# Mutating a nanobody against a YchJ-like protein

The target is a YchJ-like middle NTF2-like domain-containing protein from Bacteroidota.

Target sequence: MEKCPCGLPNSYEACCGVFHNSFKHAPTAALLMRSRYAAYVLGKIDYLWETTHVSTRHFHDKVSMKQWAEQSTWLQLQILEVGTQKVRFKAFYLDEKGQNQTHHEASNFVYEAGKWYYVDGIFL

Starting nanobody, numbered sequentially along the chain: EVQLVESGGGLVQPGGSLRLSCAASGFTISDYWMSWVRQAPGKGLEWIGRIKNTGNIAYNPSLKSLVTISRDNSKNTLYLQMNSLRAEDTATYYCARINPGYGTNIEEAFGYWGQGTTVTVSS

The two are predicted to dock like this:
Amino acid sequence: MEKCPCGLPNSYEACCGVFHNSFKHAPTAALLMRSRYAAYVLGKIDYLWETTHVSTRHFHDKVSMKQWAEQSTWLQLQILEVGTQKVRFKAFYLDEKGQNQTHHEASNFVYEAGKWYYVDGIFL
Amino acid sequence: EVQLVESGGGLVQPGGSLRLSCAASGFTISDYWMSWVRQAPGKGLEWIGRIKNTGNIAYNPSLKSLVTISRDNSKNTLYLQMNSLRAEDTATYYCARINPGYGTNIEEAFGYWGQGTTVTVSS
């Protein structure tokens, strides 16, 4: 497989695939964010669900996650700001009608029991 | 080096059918995401759909009932079958290779385009 969908130069299997196939956990919030973007590109909905923190998981559902992942044509991820527990990014995609869209989010993450989780975000 | 050549356009009557071809050279189409896009006279680009390297296909919902995307990997060729054509389907039809990471919008991220083939739906 060519480059990982997350935008880093390594192959998927050596990059986000390591996290998606449970060989190890993403070691930083930024890598978790990249791996969640790659999960949207590849339709790995269980990974998205399992990496969403239980305190906010009830605001989401797998059907909606799957619909957005499958209806979109994902073009590019740009990481704009990185902190220990915060990542601001843009995801560029074509919606279901092929129109250019930008998802801009400042996301919060927590580290619990050796694993990073997505908590919530502010949409910008 | 990378080339996409569309063919199969022409004049067709309303209600008719047409199959467009996109012959690719310089790369293997099954290794990439490929798309069909059209542009009616005086209008902007309209995305028709795309096929991923895995074979997964998505269509613009407004066109889904009218079109079918397929490919023949042995001929390195992408196809667009169009049925029940209407005057509003008159356009230049392009195939394009999608290069994720190449840009943030359709014009930039669709890095290689054919020259297009023109379909005219008219009595």

Every structure and binding effect described here is inferred by computation rather than measured.

1. The binder's Arg50, in CDR2, forms a hydrogen bond with the target's Thr73. If R50T were the only difference from the starting sequence, would binding remain the same? No, it is predicted to fall sharply. The variant has no reliable bound structure, so its contacts are unknown. Threonine is much shorter than arginine and probably cannot match its reach along the target's surface. The starting design remains the parent sequence, the one on which new mutations are made.

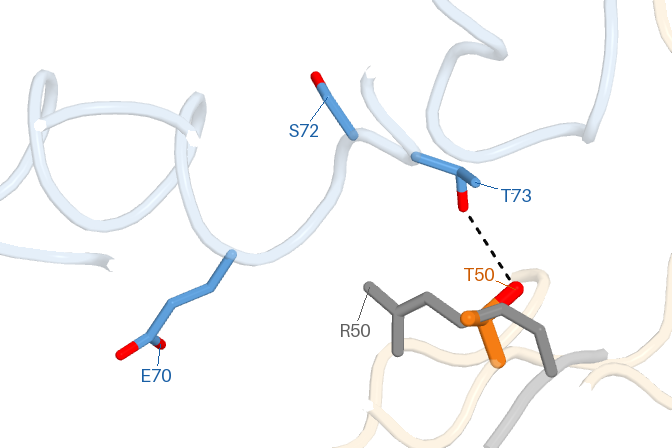
R50T is shown near target Glu70, Ser72 and Thr73, with the old side chain in gray, the new one in orange and target residues in blue. Dashes in these pictures mark polar contacts in a single prediction; the text counts only contacts that most of the models share.

2. In CDR3, the binder's Gly101 uses its backbone to hydrogen-bond with target Gln76 and the backbone of target Leu75. What verdict would you give G101V for binding the target? Unfavorable: predicted binding goes down, and the mutation is dropped. The variant cannot be placed on the target with confidence. Backbone pairing brings two chains close together, and a branched side chain may crowd that approach or restrict the loop's shape.

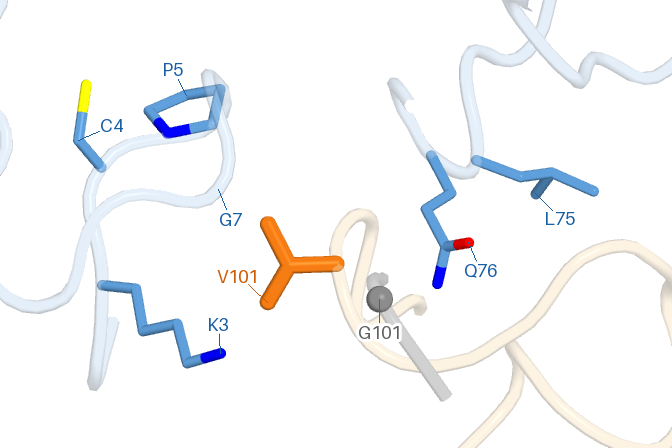
G101V is shown with target Lys3, Pro5, Leu75 and Gln76.

3. Binder Ile98 only grazes target Thr73, while binder Gly101 bonds to target Leu75 and Gln76. If a variant with I98L and G101I were made, would it lose grip on the target? Yes, its grip is expected to loosen greatly, so the parent sequence stays. No dependable complex emerges. Isoleucine branches next to the backbone as valine does, so the same problem at position 101 is plausible, though I98L may add to it.

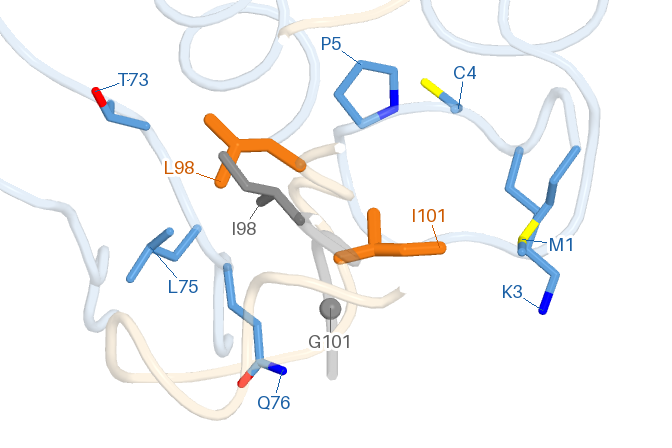
G101I and I98L appear beside target Pro5, Thr73, Leu75 and Gln76.

4. Binder Tyr102 lightly touches target Gln76, and binder Ile106 rests against target Leu94 while its backbone bonds to target Asn100. Should I prioritize Y102I with I106F when choosing which binders to make? No, set this pair aside, because computed binding falls steeply. There is no trustworthy bound arrangement to inspect. A rigid phenyl ring may fit poorly against target Leu94, but the loss of the tyrosine could matter as well.

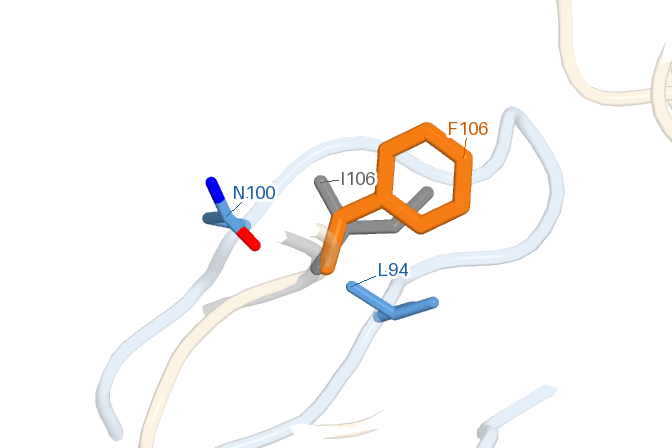
I106F is shown with target Leu94 and Asn100.

5. The binder's Trp33, in CDR1, lies against target Val41 and Thr73. Does W33V make the association with the target less stable? No, the modelled association becomes more stable, and W33V enters the parent sequence. The valine only brushes Thr73, but binder Lys52 gains hydrogen bonds to the backbones of target Ala69 and Ser72. Meanwhile, binder Pro61 and Phe110 lose their packing against target Glu96 and Leu94, respectively. Removing the large indole may let CDR2 settle into a better position.

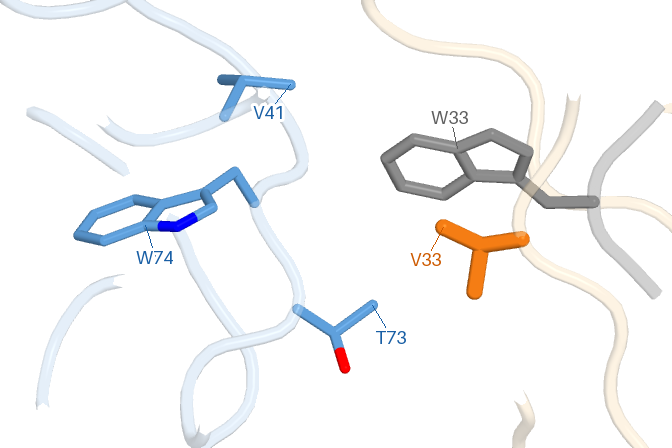
W33V appears next to target Val41, Thr73 and Trp74.

6. Binder Gly101 still makes its backbone hydrogen bonds to target Leu75 and Gln76. Would the G101P variant bind the target better or worse than the parent sequence? Worse, according to the prediction, so glycine stays. Proline keeps the Gln76 bond and meets target Gly7, but the Leu75 bond disappears, as does the bond from binder Ile106 to target Asn100. Proline has no backbone NH to donate. Taken with the valine and isoleucine variants, this suggests that pairing with Leu75 depends on a small, flexible residue.

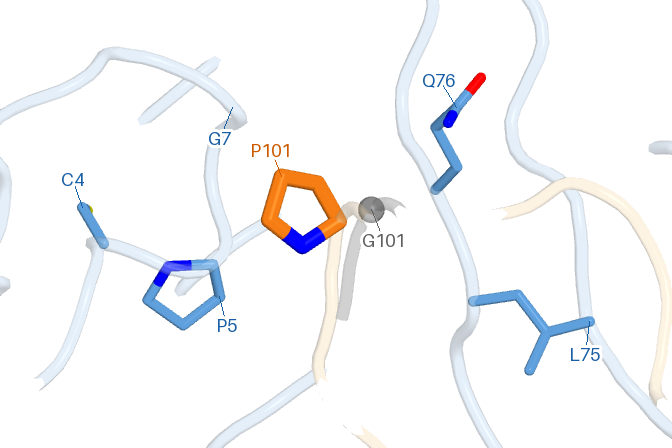
G101P is shown with target Pro5, Gly7, Leu75 and Gln76.

7. Binder Lys52 bonds to the backbones of target Ala69 and Ser72, and binder Gly103 skims target Leu75 and Gln76. If K52V and G103P were the only differences from the parent sequence, would binding remain the same? No, a large decrease is predicted, and neither is kept. How the variant would sit on the target is uncertain. A valine side chain cannot donate lysine's hydrogen bonds, and proline may distort CDR3, so either could be responsible.

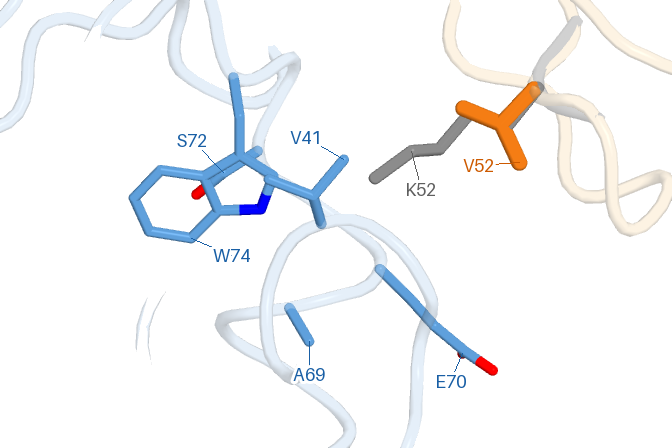
K52V, with the variant laid onto the earlier design's pose, is shown near target Ala69, Glu70 and Ser72.

8. Binder Pro100 makes slight contact with target Leu75, while binder Ile106 engages target Leu94 and Asn100. What verdict would you give P100I with I106A? Unfavorable: computed binding goes down, and the parent sequence is unchanged. The new Ile100 only grazes target Trp74 and Leu75. Binder Ala106 keeps both contacts of the old isoleucine, and binder Trp47 gains packing against target Glu96. These contacts do not readily explain the decline, although alanine presumably buries less of Leu94.

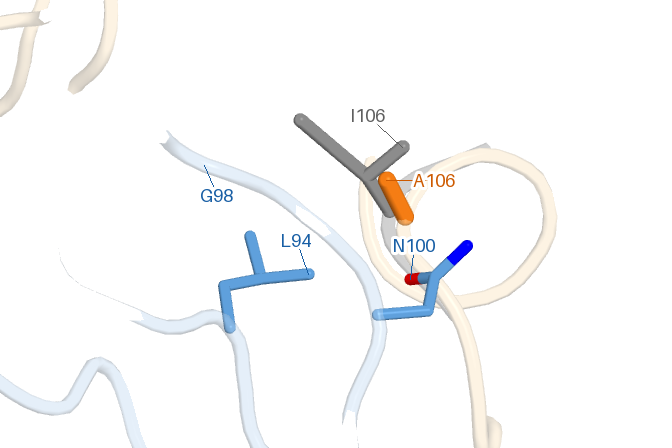
I106A appears beside target Leu94, Gly98 and Asn100.

9. Binder Lys52 reaches the target backbone at Ala69 and Ser72, and binder Gly103 sits at the fringe of target Leu75 and Gln76. If a variant with K52S and G103V were made, would it lose grip on the target? Yes, its predicted grip is far looser, and both mutations are discarded. No convincing bound structure is found. Serine is polar but may be too short to replace lysine. Both trials at position 52 also remove Gly103, however, so lost loop flexibility is an equally good explanation.

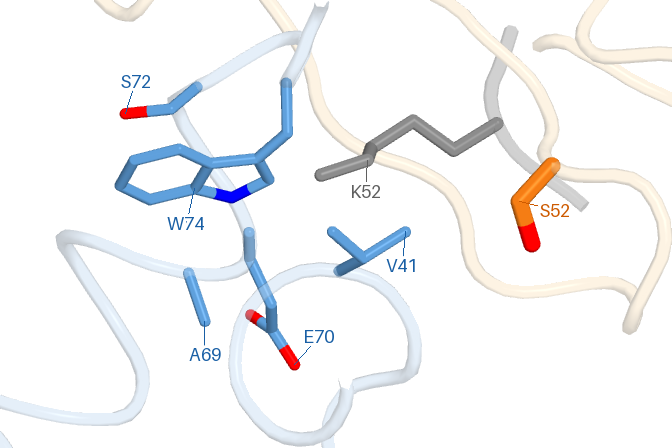
K52S is shown with target Ala69, Glu70, Ser72 and Trp74.

10. Binder Tyr59 has only marginal contact with target Glu96, as binder Ile98 does with target Thr73 and Leu75. Should I prioritize Y59A with I98V? Yes, predicted binding rises, and both join the parent sequence. The smaller residues stay peripheral, with Ala59 near target Glu96 and Val98 near target Leu75. Binder Phe110 regains its packing against target Leu94, while binder Ile106 loses its bond to target Asn100. Trimming these side chains may help the loops settle, but neither mutation can be credited alone.

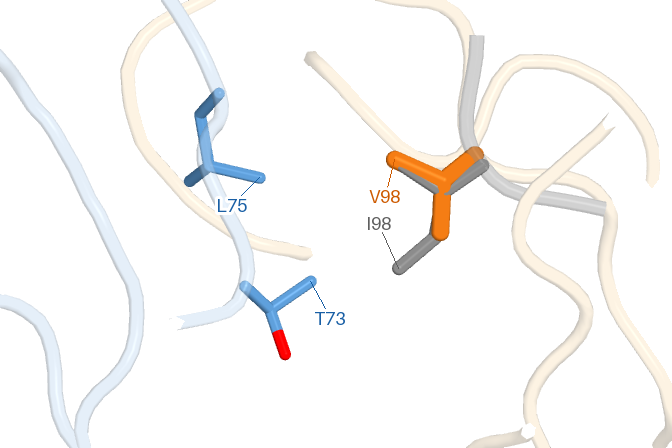
I98V appears with target Thr73 and Leu75.

11. Binder Tyr32 now lies against target Glu2 and hydrogen-bonds to it, while binder Arg50 bonds to target Thr73 and the backbone of target Glu70. Do Y32K and R50T together make the association less stable? Yes, the modelled association is much less stable, and the pair is dropped. The new Lys32 forms a salt bridge with Glu2, and Thr50 keeps a bond to Thr73 but not to Glu70. Since R50T alone is damaging in trial 1, losing arginine's reach is the likelier cause.

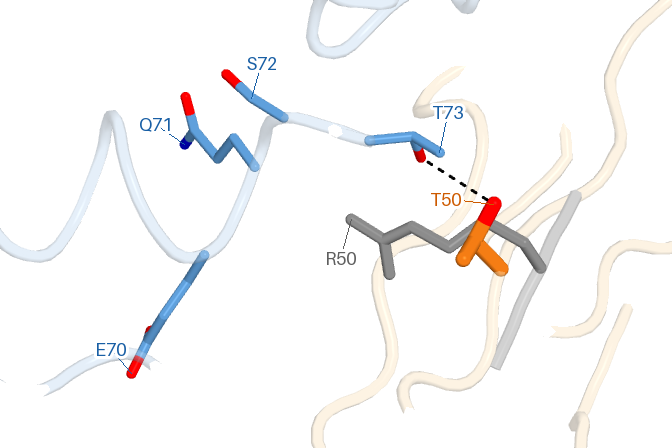
R50T is shown beside target Glu70, Gln71, Ser72 and Thr73.

12. Binder Arg97 forms a salt bridge with target Glu2, and binder Pro100 brushes target Lys3 and Leu75. Would a variant with R97Y and P100A bind better or worse than the parent sequence? It is predicted to bind far worse and is not carried forward. The tyrosine rests against target Met1, and the alanine keeps proline's faint contacts. Binder Ile106 recovers its bond to target Asn100 but stops packing against target Leu94. The lost charge pair is a plausible cause, though removing proline could also loosen the loop.

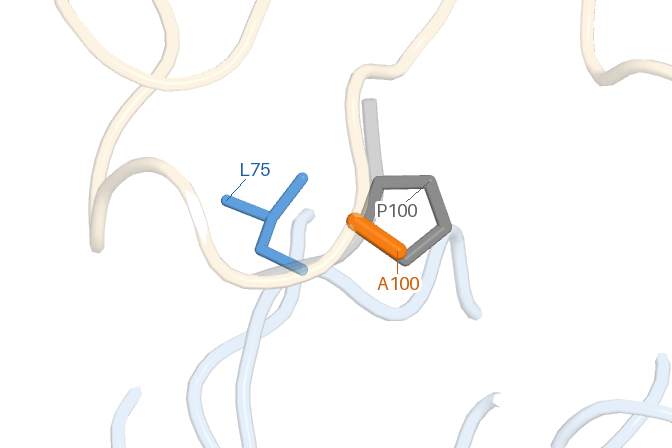
P100A appears next to target Leu75.

13. Binder Asn56 just reaches target Glu70, and binder Ala109 sits against target Leu75. If N56H and A109Y were the only differences from the parent sequence, would binding remain the same? No, computed binding drops sharply, so neither is kept. Yet the histidine packs against Glu70 and bonds to its backbone, while the tyrosine keeps the Leu75 contact and bonds to the backbone of target Trp74. Binder Ile106 also regains its bond to target Asn100. These gains do not explain the result. One clue is that binder Phe110 loses its packing against target Leu94, perhaps displaced by its bulky new neighbor.

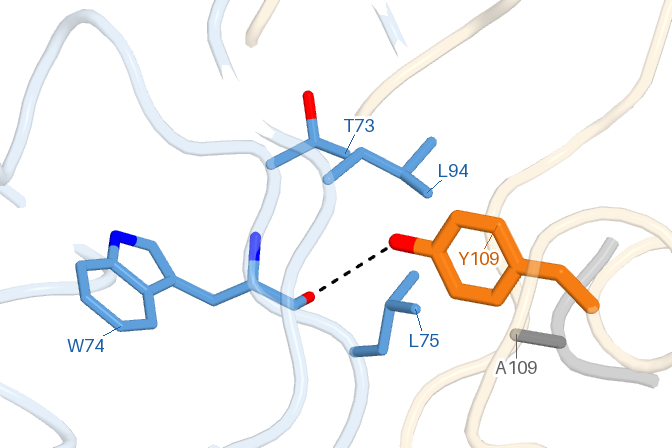
A109Y is shown with target Thr73, Trp74, Leu75 and Leu94.

14. Binder Val33 grazes target Thr73, and binder Pro100 makes only light contact with target Lys3 and Leu75. What verdict would you give V33Y with P100F? Favorable: predicted binding goes up, and both enter the parent sequence. Tyr33 packs against target Val41, Thr73 and Trp74 and hydrogen-bonds to the Val41 backbone. Phe100 covers a hydrophobic patch formed by target Met1, Pro5 and Val41. Tyrosine is smaller than the original tryptophan and may restore packing without crowding, but the contributions of the two rings cannot be separated.

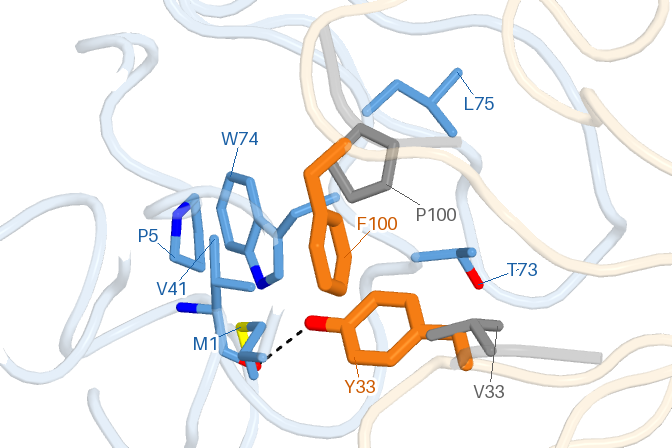
P100F and V33Y appear among target Met1, Pro5, Val41, Thr73 and Trp74.

15. Binder Tyr32 now scarcely reaches target Glu2, while binder Phe100 lies against target Met1, Pro5 and Val41. If a variant with Y32H and F100L were made, would it lose grip on the target? Yes, its grip is expected to loosen greatly, and the parent sequence stands. The histidine makes no lasting contact, and the leucine only skims target Val41, Trp74 and Leu75. Binder Tyr33 loses its packing against Val41 and Trp74, as binder Lys52 does against target Glu70, although binder Arg50 gains a bond to the backbone of target Ser72. The phenyl ring may both cover the patch and support Tyr33.

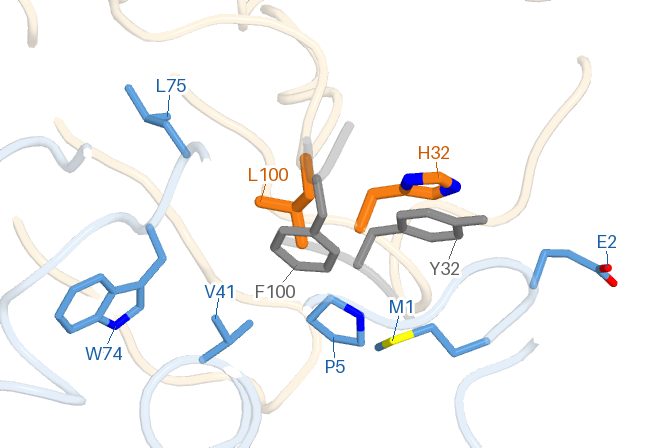
F100L and Y32H are shown with target Met1, Glu2, Pro5 and Val41.

16. Binder Tyr32 still has only its faint contact with target Glu2. Should I prioritize Y32P? There is no particular reason to, since predicted binding is about the same, and the parent sequence keeps its tyrosine. Proline makes no consistent contact with the target, and binder Lys52 loses its packing against target Glu70. Tyr32 thus seems dispensable here, which points to F100L as the likelier problem in trial 15, although histidine is never tested alone.

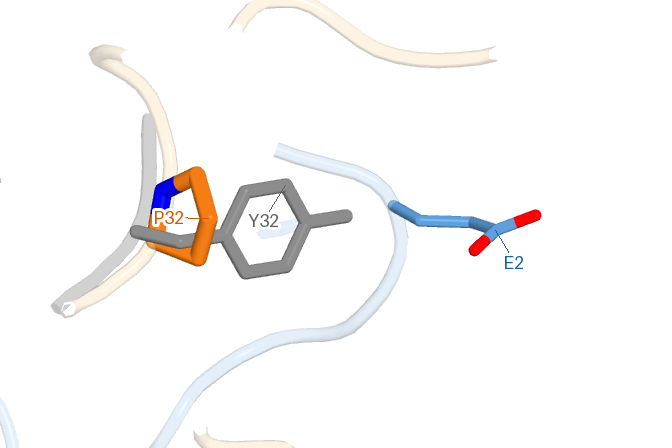
Y32P appears beside target Glu2.

The best design overall comes from trial 14 and differs from the start by W33Y, Y59A, I98V and P100F. It is predicted to bind far better than the starting nanobody, with moderate confidence in the modelled interface.

Final sequence: EVQLVESGGGLVQPGGSLRLSCAASGFTISDYYMSWVRQAPGKGLEWIGRIKNTGNIAANPSLKSLVTISRDNSKNTLYLQMNSLRAEDTATYYCARVNFGYGTNIEEAFGYWGQGTTVTVSS

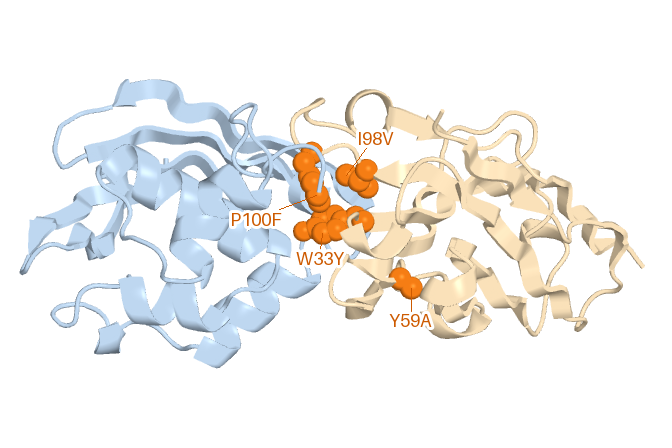
The whole final complex is shown with the target in pale blue, the binder in pale orange and the side chains that differ from the start as orange spheres.

The predictions favor a binder that pairs with the target's strand at Leu75 and covers the hydrophobic surface around it. That means glycine at binder position 101, along with the combination of Tyr33 and Phe100 over target Met1, Pro5, Val41 and Trp74. Nonpolar binder residues extend the contact, with Ala109 against target Leu75, and Ile106 and Phe110 against target Leu94. Binder Trp47 and Pro61 meet target Lys97, and binder Thr104 meets target Phe92, but no trial tests them.

The polar contacts appear to need long, positively charged side chains. Binder Arg50 and Lys52 reach the target stretch from Ala69 to Thr73, and binder Arg97 pairs with target Glu2. The evidence is firmest for Arg50, the only one of these mutated alone. Smaller residues are favored as a pair at binder positions 59 and 98, and position 32 tolerates proline.

The predictions argue against shortening those charged side chains or putting branched residues or proline at binder position 101, and they disfavor tryptophan at 33. Paired mutations also cast doubt on replacing Gly103, shrinking Phe100 or adding rings at 106 and 109. Extra hydrogen bonds alone are a poor guide against this target, since a variant can gain them and still be predicted to bind far worse.